# A Nanobody Against the Epsilon Subunit of ATP Synthase

The starting design is a nanobody (VHH) that lies across the β-strands and adjoining loops of its target, the F0F1 ATP synthase epsilon subunit from Actinomycetaceae. All structures and binding effects described here are computed, not measured.

Target sequence: MLVEIVARSGPVWSGRADHVSVPSVNGAMGILPGHTPLMALLDAGPVEVRQGDGTVEVFDVDRGFVTVDSDHVYIVADGAGNGAARRGVAE

Starting nanobody: EVQLVESGGGLVQPGRSLTLSCAASGFTVSTAPMGWYRQAPGKQRELVAAILRGLSVYADSVKGRFTISRDNAKNSIYLQMNSLRPEDTALYYCAALVRTPDFRLYWGQGTQVTVSS

Modelled complex:
């Protein structure tokens, strides 16, 4: 699953992931490979990206939207903080 | 070079309709996430609607009144705004997510919509 996170200030992160959690306006929402096509609004909150090695990167984003289509995830936000919290948790 | 040019803004009475257009160059609109944002004086810019292929999303404040659409032949997106209210008064921006060479969010210059008696 390819993930692109982009804010008004520029690109935030790009890479492959096994799981992405996004701060949907209806609550946190998980995205796995094979997810059906989706577009949703995002609140301010954390985007969590789990990579194949179990590394988790976390990006605090402002409001925006997410699109999912054909294992391609675009996250577009009004703003995003730098930094990632890594967690060596595999699921 | 990526460019977005909005048009169709103006002064209208409450309850009337407007159609905004955004002509794109430097990329193909059918492949890019695109949207409309607005910013009223003294307020933060907010997402109004976004589109990618057959998927779309709307802010709750405009749902049922506004429709985003895409015309691939004209390489353009549109915002049909019906039942306009004074609170819809804002500068409306077209935005696109385009790879050059990294994905970036590109903005137009904006078109003013004023809803007043």
């Amino acid at each position: 699953m390819l993930v692109e996170i982009v804010a008004r200030s520029g690109p935030v992160w790009s890479g492959r992931a096994d799981h992405v959690s996004v701060p949907s306006v209806n609550g946190a929402m998980g995205i796995l490979p094979g997810h059906t096509p989706l577009m949703a609004l995002l609140d301010a909150g954390p985007v969590e990206v789990r990579q194949g090695d179990g590394t988790v990167e976390v990006f605090d984003v402002d409001r925006g939207f997410v699109t999912v289509d054909s294992d391609h995830v675009y996250i577009v936000a009004d703003g995003a903080g730098n930094g990632a919290a890594r967690r060596g948790v595999a699921e | 070079e990526v460019q977005l040019v909005e048009s169709g803004g103006g002064l209208v009475q409450p309850g009337r309709s407007l159609t905004l257009s955004c002509a794109a160059s430097g990329f193909t609109v059918s492949t890019a996430p695109m949207g409309w944002y607005r910013q009223a004086p003294g307020k933060q810019r907010e997402l109004v609607a976004a589109i990618l292929r057959g998927l779309s999303v709307y802010a709750d404040s405009v749902k049922g009144r506004f429709t985003i659409s895409r015309d691939n032949a004209k390489n353009s997106i549109y915002l049909q705004m019906n039942s306009l209210r004074p609170e819809d008064t804002a500068l409306y921006y077209c935005a696109a997510l385009v790879r050059t060479p990294d994905f970036r969010l590109y903005w137009g210059q904006g078109t003013q919509v004023t809803v007043s008696s």

Residues are numbered sequentially along each chain, not by an antibody scheme.

The covered surface is largely nonpolar. Target Phe65 meets the binder's Pro33 in CDR1, Leu47 in the framework and Ala50 in CDR2. Further along CDR2, Leu52 rests on target Thr67, Arg53 pairs with target Asp69, and Leu55 and Val57 cover the target stretch from Pro37 to Leu41. CDR3 spreads over target Glu4, Val6, Pro11, Tyr74 and Val76. In the binder's framework, Gln44 hydrogen-bonds to target Arg63, while Trp107 and the positively charged Arg45 lie beside target Arg8.

## D102W

Replacing Asp102 in CDR3 with tryptophan is predicted to be harmful. The aspartate lies against target Pro11. Aromatic rings often stack well on proline, but this mutant cannot be placed reliably on the target. The indole may be too large for the site, or the loop may depend on the lost carboxylate. The starting design remains the incumbent, the best design so far.

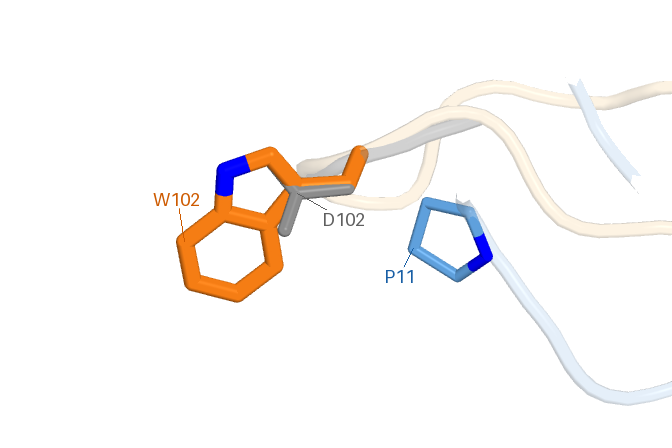
D102W beside target Pro11, overlaid on the incumbent's pose, with the old side chain gray, the new one orange and the target blue. Throughout, dashed lines are the polar contacts of just the one model drawn; the text goes by what most predictions agree on, which may be fewer bonds.

## L97I

Predicted binding is weaker when Leu97 in CDR3 becomes isoleucine. The leucine touches target Val6 and Tyr74, whereas the mutant's binding mode is uncertain. Because the side chains are isomers, shape is the likely cause: branching next to the backbone may spoil the fit against these strand residues. Leucine stays.

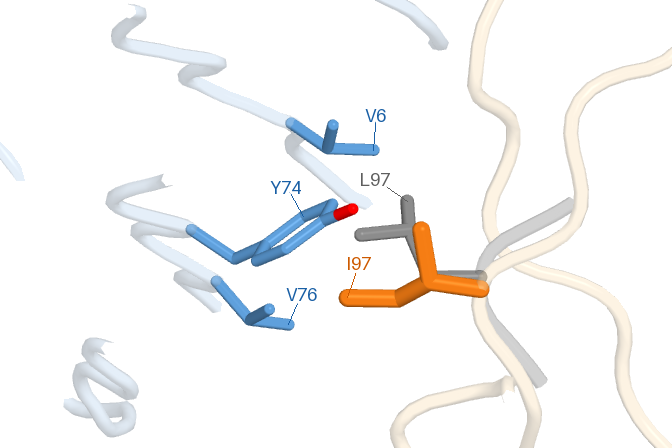
L97I with target Val6, Tyr74 and Val76.

## V57W

The calculation disfavors tryptophan in place of Val57 in CDR2. Valine lies along target Met39, Ala40 and Leu41, a nonpolar stretch suited to a compact aliphatic group. No dependable complex emerges for the mutant, perhaps because the strand offers no recess for an indole, and the edit is dropped.

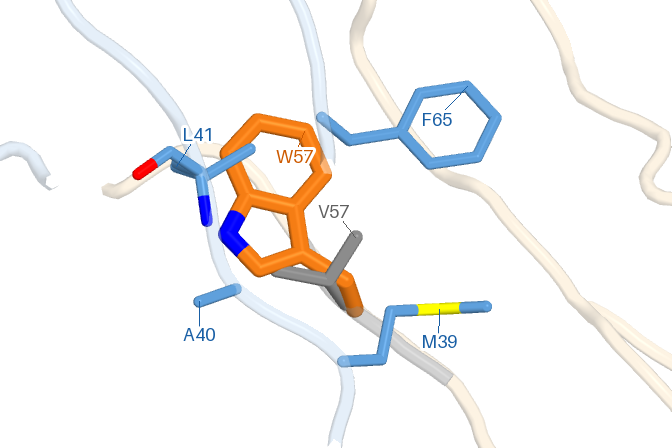
V57W overlaid on the incumbent's pose, with target Met39, Ala40, Leu41 and Phe65.

## L55V

Shortening Leu55 in CDR2 to valine weakens predicted binding. Leucine spans target Pro37, Leu38 and Met39, where a loop runs into a strand. Valine is also hydrophobic but may lack the reach to cover this patch, although the mutant's placement is too uncertain to confirm that. The incumbent stands.

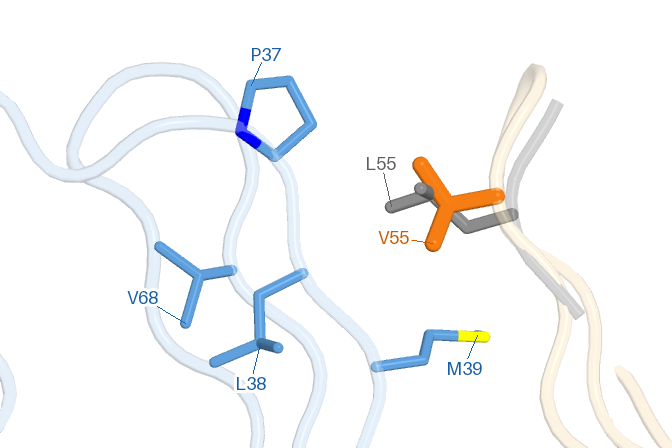
L55V with target Pro37, Leu38, Met39 and Val68.

## A50V

Valine in place of Ala50 in CDR2 is predicted to be harmful. The alanine methyl group sits against the ring of target Phe65, and the enlarged mutant has no well-defined position on the target. A plausible reading is that alanine already fills the available space. It is retained.

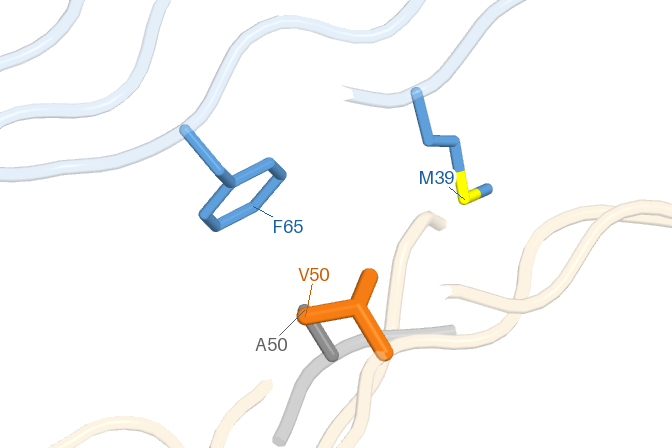
A50V with target Met39 and Phe65.

## P33Y

Changing Pro33 in CDR1 to tyrosine is disfavored by the calculation. Proline presents its compact ring to target Phe65 and Tyr74 while restraining its own backbone. Tyrosine adds bulk and removes that restraint, and either change could explain why the mutant finds no convincing fit. The edit is set aside.

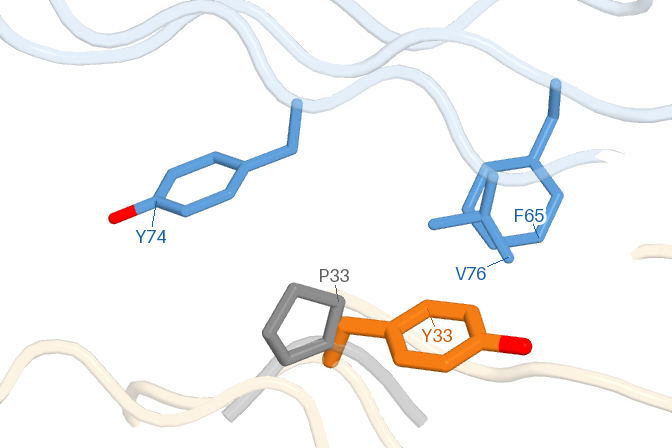
P33Y with target Phe65, Tyr74 and Val76.

## A50I

With isoleucine replacing the binder's Ala50, predicted binding is weaker. The methyl contact with target Phe65 gives way to an arrangement that cannot be modelled with confidence. As with valine, extra hydrocarbon seems to crowd this site, and the starting design is still the incumbent.

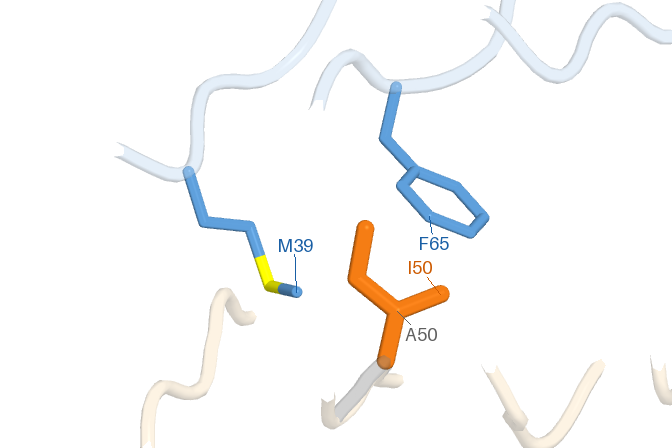
A50I overlaid on the incumbent's pose, with target Met39 and Phe65.

## A32N

Replacing Ala32 in CDR1 with asparagine is predicted to be helpful. Neither residue makes a lasting contact with the target, so contacts do not explain the gain. An effect on the loop that carries the neighboring Pro33 is possible but remains conjecture. The A32N mutant becomes the incumbent.

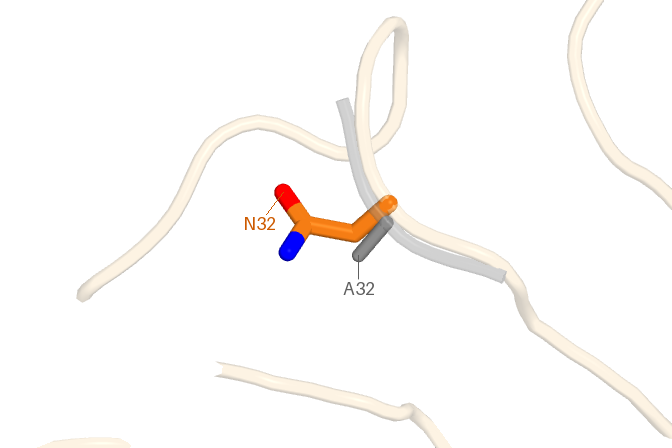
A32N, with no target residue near enough to be drawn.

## I51V

Predicted binding is much weaker when Ile51 in CDR2 is trimmed to valine. Isoleucine only grazes target Met39, yet the loss of one carbon leaves the mutant without a reliable binding mode. So slight a contact hardly accounts for the effect. Ile51 may instead brace CDR2 from within, and the incumbent keeps it.

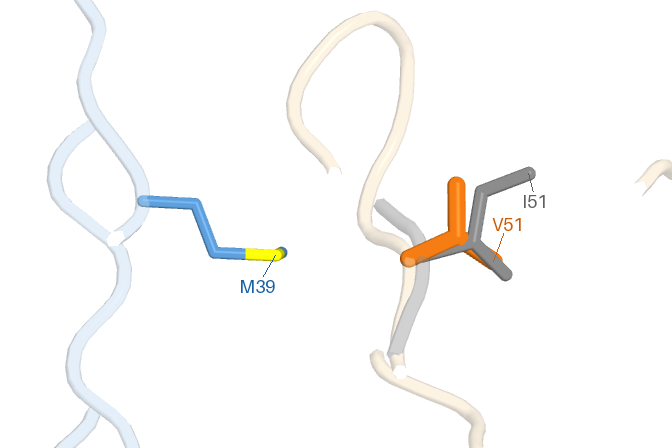
I51V overlaid on the incumbent's pose, with target Met39.

## L52H

The calculation strongly favors histidine in place of Leu52 in CDR2. Leucine simply rests against target Thr67. Histidine keeps that contact, forms a hydrogen bond to the same threonine, and also reaches target Met39 and Tyr74.

Threonine carries both a methyl group and a hydroxyl, making this a partly polar spot on a mostly nonpolar surface. The imidazole probably suits it because a small, flat ring can fit among the surrounding side chains while offering a nitrogen for hydrogen bonding, which leucine cannot do. The edit is carried forward, and the incumbent now contains A32N and L52H.

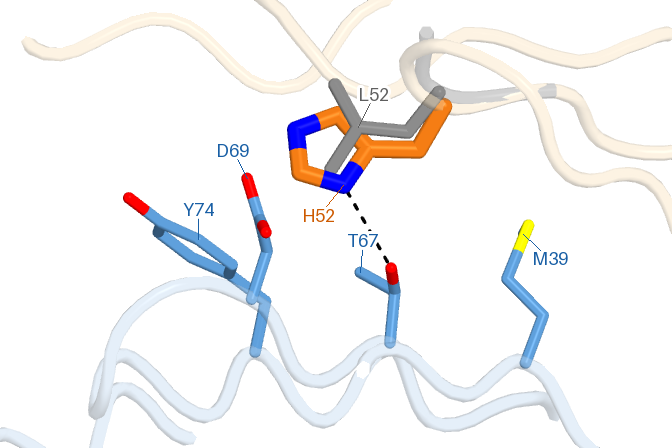
L52H with target Met39, Thr67, Asp69 and Tyr74.

## H52F

Exchanging the binder's new His52 for phenylalanine is predicted to be very harmful. Histidine's fit among target Met39, Thr67 and Tyr74 is replaced by no trustworthy arrangement. Phenylalanine is somewhat larger and has no polar ring atoms, which suggests that aromatic character alone does not satisfy this site. Histidine stays.

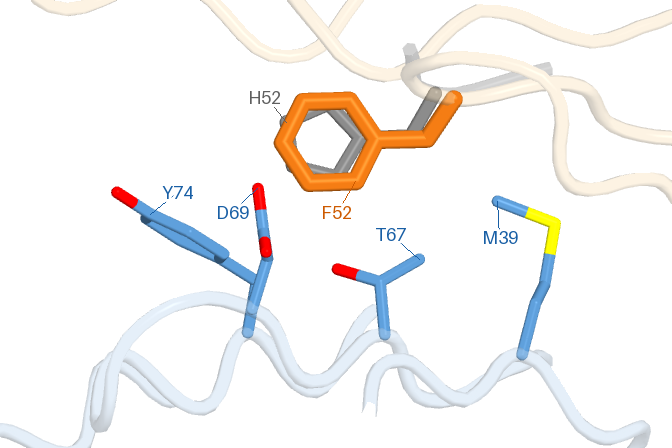
H52F with target Met39, Thr67, Asp69 and Tyr74.

## H52Y

Tyrosine at the same binder position makes predicted binding much weaker than the incumbent's. It can form hydrogen bonds, but its hydroxyl lies much farther from the backbone than either histidine nitrogen and may overshoot target Thr67. The mutant's geometry is too doubtful to test this idea, and the edit is discarded.

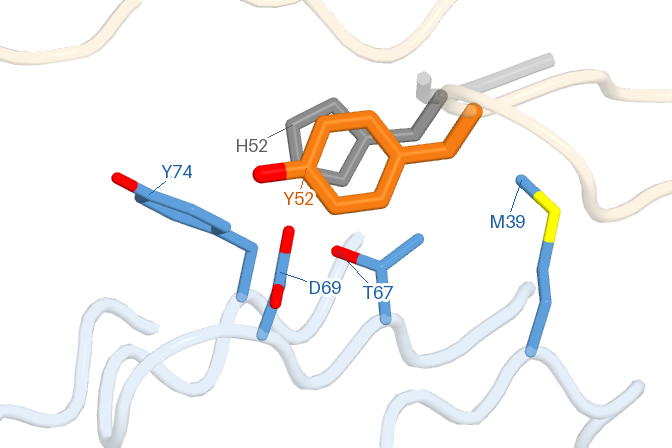
H52Y with target Met39, Thr67, Asp69 and Tyr74.

## D102E

Lengthening Asp102 in CDR3 to glutamate is predicted to be harmless, with no real gain. Glutamate lies against target Pro11 just as aspartate does and carries the same charge. The position appears to accept a modest, chemically similar extension more readily than a tryptophan. The incumbent keeps aspartate.

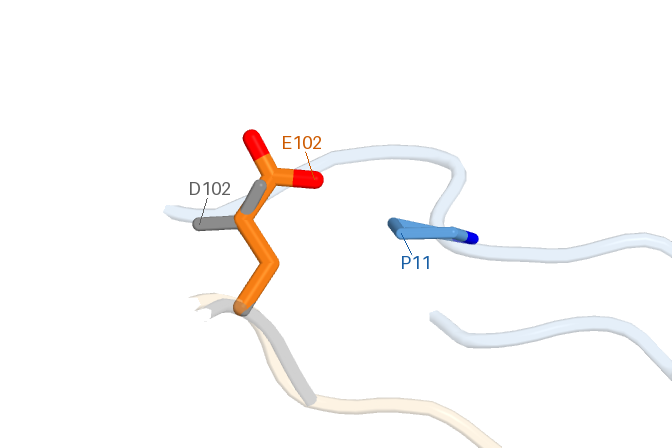
D102E with target Pro11.

## R53G

Predicted binding is essentially unchanged when Arg53 in CDR2 becomes glycine. The salt bridge to target Asp69 disappears, and glycine makes no persistent contact in its place. The ion pair may therefore contribute little overall, as often happens when attraction is offset by the cost of shedding water and immobilizing a long side chain. With nothing gained, arginine remains.

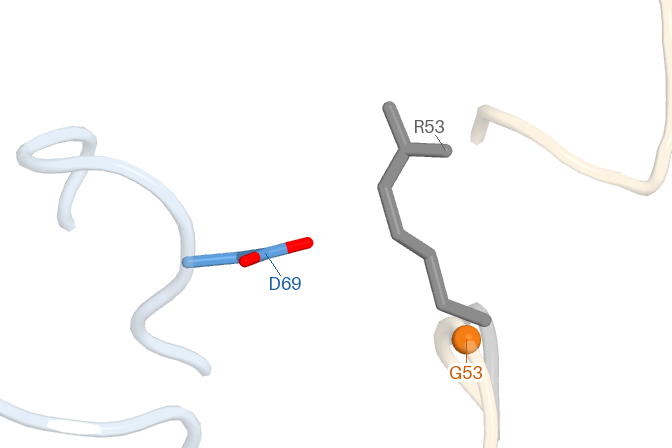
R53G with target Asp69.

## H52W

Tryptophan in place of the binder's His52 is strongly disfavored by the calculation. The indole still touches target Met39 and Thr67 and extends to Pro37, Val68 and Asp69. However, it gives up both the hydrogen bond to Thr67 and the contact with target Tyr74. The binder's Pro33 also parts from Tyr74.

The larger ring appears to buy a wider footprint by disturbing the fit around it. Taken with leucine, phenylalanine and tyrosine, it points to a need for compact size and a well-placed polar atom. The incumbent retains histidine.

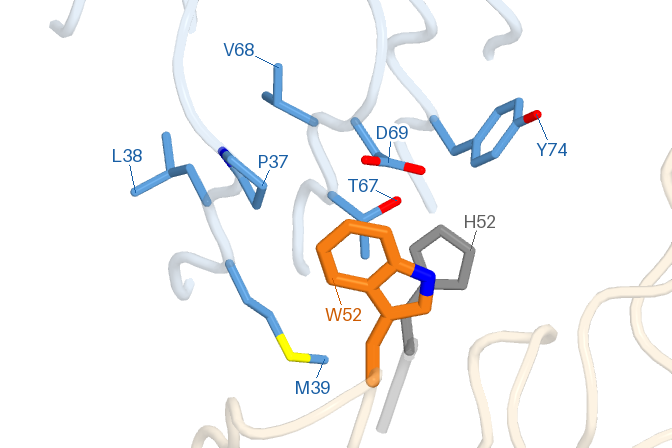
H52W with target Pro37, Leu38, Met39, Thr67, Val68, Asp69 and Tyr74.

## R104H

The calculation is indifferent to histidine in place of Arg104 in CDR3. Both side chains rest on target Pro11. This loop contact seems to need neither the length nor the full positive charge of arginine, since an imidazole can also offer a surface to the proline ring. The edit is not adopted.

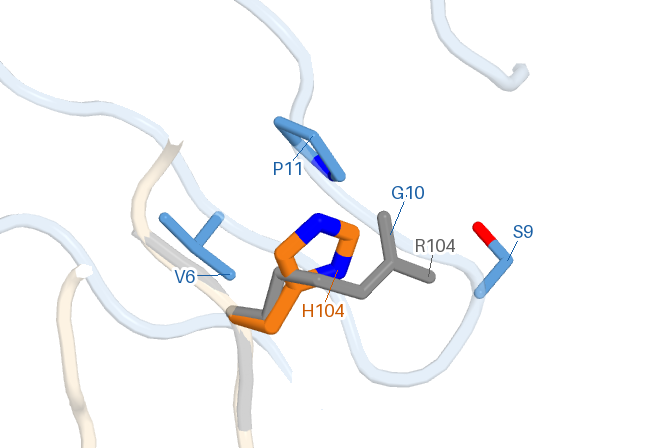
R104H with target Val6, Ser9, Gly10 and Pro11.

## P33Y alongside Asn32 and His52

Made in the present incumbent, the CDR1 edit P33Y is predicted to be very harmful. Pro33 now lies against target Thr67 and Tyr74, both of which the binder's His52 also touches. The mutant again has no reliable placement, possibly because tyrosine crowds this shared site or loosens the loop. Proline is preferred in both backgrounds and is kept.

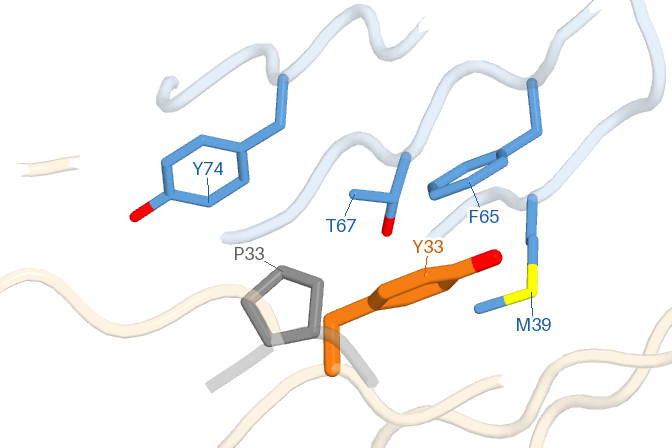
P33Y with target Met39, Phe65, Thr67 and Tyr74.

## A50F

Predicted binding is much weaker with phenylalanine replacing Ala50 in CDR2. Alanine still touches target Phe65, and although two phenyl rings could stack in principle, the mutant yields no credible complex. Valine, isoleucine and phenylalanine all fare worse than alanine, which is most simply explained by a lack of room. The incumbent is unchanged.

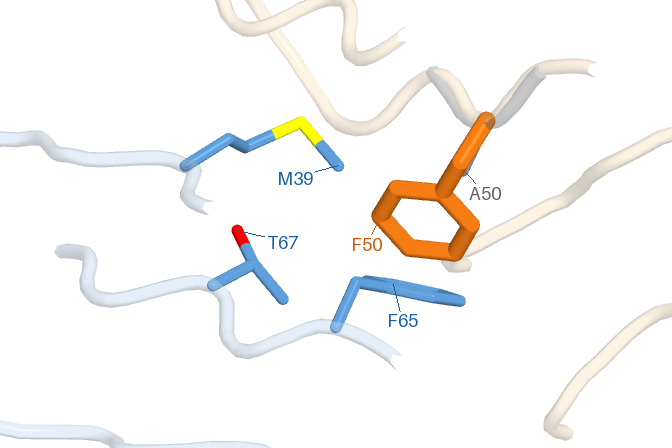
A50F overlaid on the incumbent's pose, with target Met39, Phe65 and Thr67.

## L55D

Changing Leu55 in CDR2 to aspartate is disfavored by the calculation. Aspartate stays in touch with target Met39 but loses Pro37 and Leu38. Like valine, it probably covers too little of this patch, and its charge is also a poor match for nonpolar neighbors. Leucine is retained.

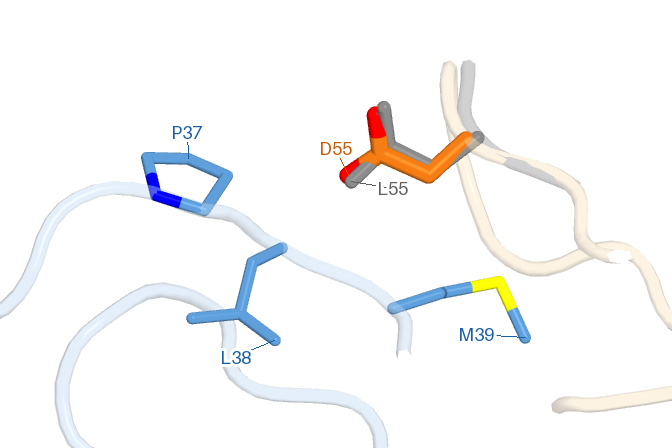
L55D with target Pro37, Leu38 and Met39.

## The final design

The best design carries A32N and L52H. Its predicted binding is much stronger than that of the starting nanobody, and its interface is modelled with confidence.

Final nanobody: EVQLVESGGGLVQPGRSLTLSCAASGFTVSTNPMGWYRQAPGKQRELVAAIHRGLSVYADSVKGRFTISRDNAKNSIYLQMNSLRPEDTALYYCAALVRTPDFRLYWGQGTQVTVSS

Most of the original contacts persist. Apart from the new interactions of His52, the binder's Pro33 has exchanged target Phe65 for Thr67, its Arg45 now touches target Arg8 despite their like charges, and its Gln44 no longer hydrogen-bonds to target Arg63.

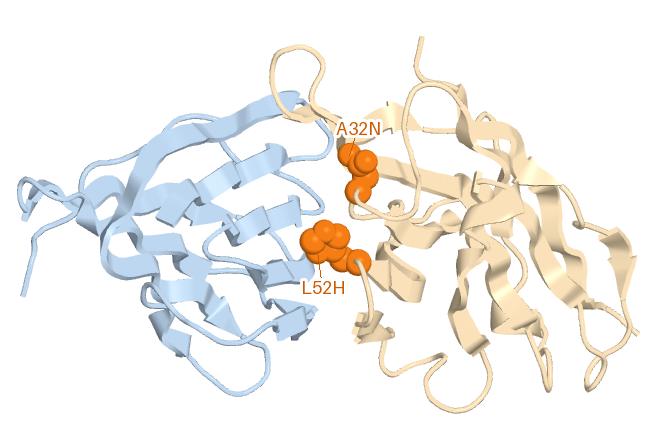
The final complex, with the target pale blue, the binder pale orange and the side chains changed by A32N and L52H as orange spheres.

## What this target wants from a binder

The predictions favor a closely fitted, mostly nonpolar surface laid across the target's strands, with a polar partner for target Thr67. Among the residues tried at binder position 52, histidine fills that role best. Around it, the calculation prefers compact Pro33 against target Tyr74, small Ala50 against target Phe65, Leu55 and Val57 along the target stretch from Pro37 to Leu41, and Leu97 against target Val6 and Tyr74. It also favors the binder's Asn32 and Ile51, which have little or no direct contact and may act through the shape of their loops.

There is more latitude at the binder's charged positions, where glutamate at 102, histidine at 104 and even glycine at 53 are each predicted to be harmless. The edits to avoid, according to the predictions, are large aromatic rings at 33, 50, 52, 57 or 102, branched side chains at 50, shorter ones at 51 or 55, and a shifted branch point at 97. On this surface, the calculation favors matching shape and polarity over adding hydrophobic bulk.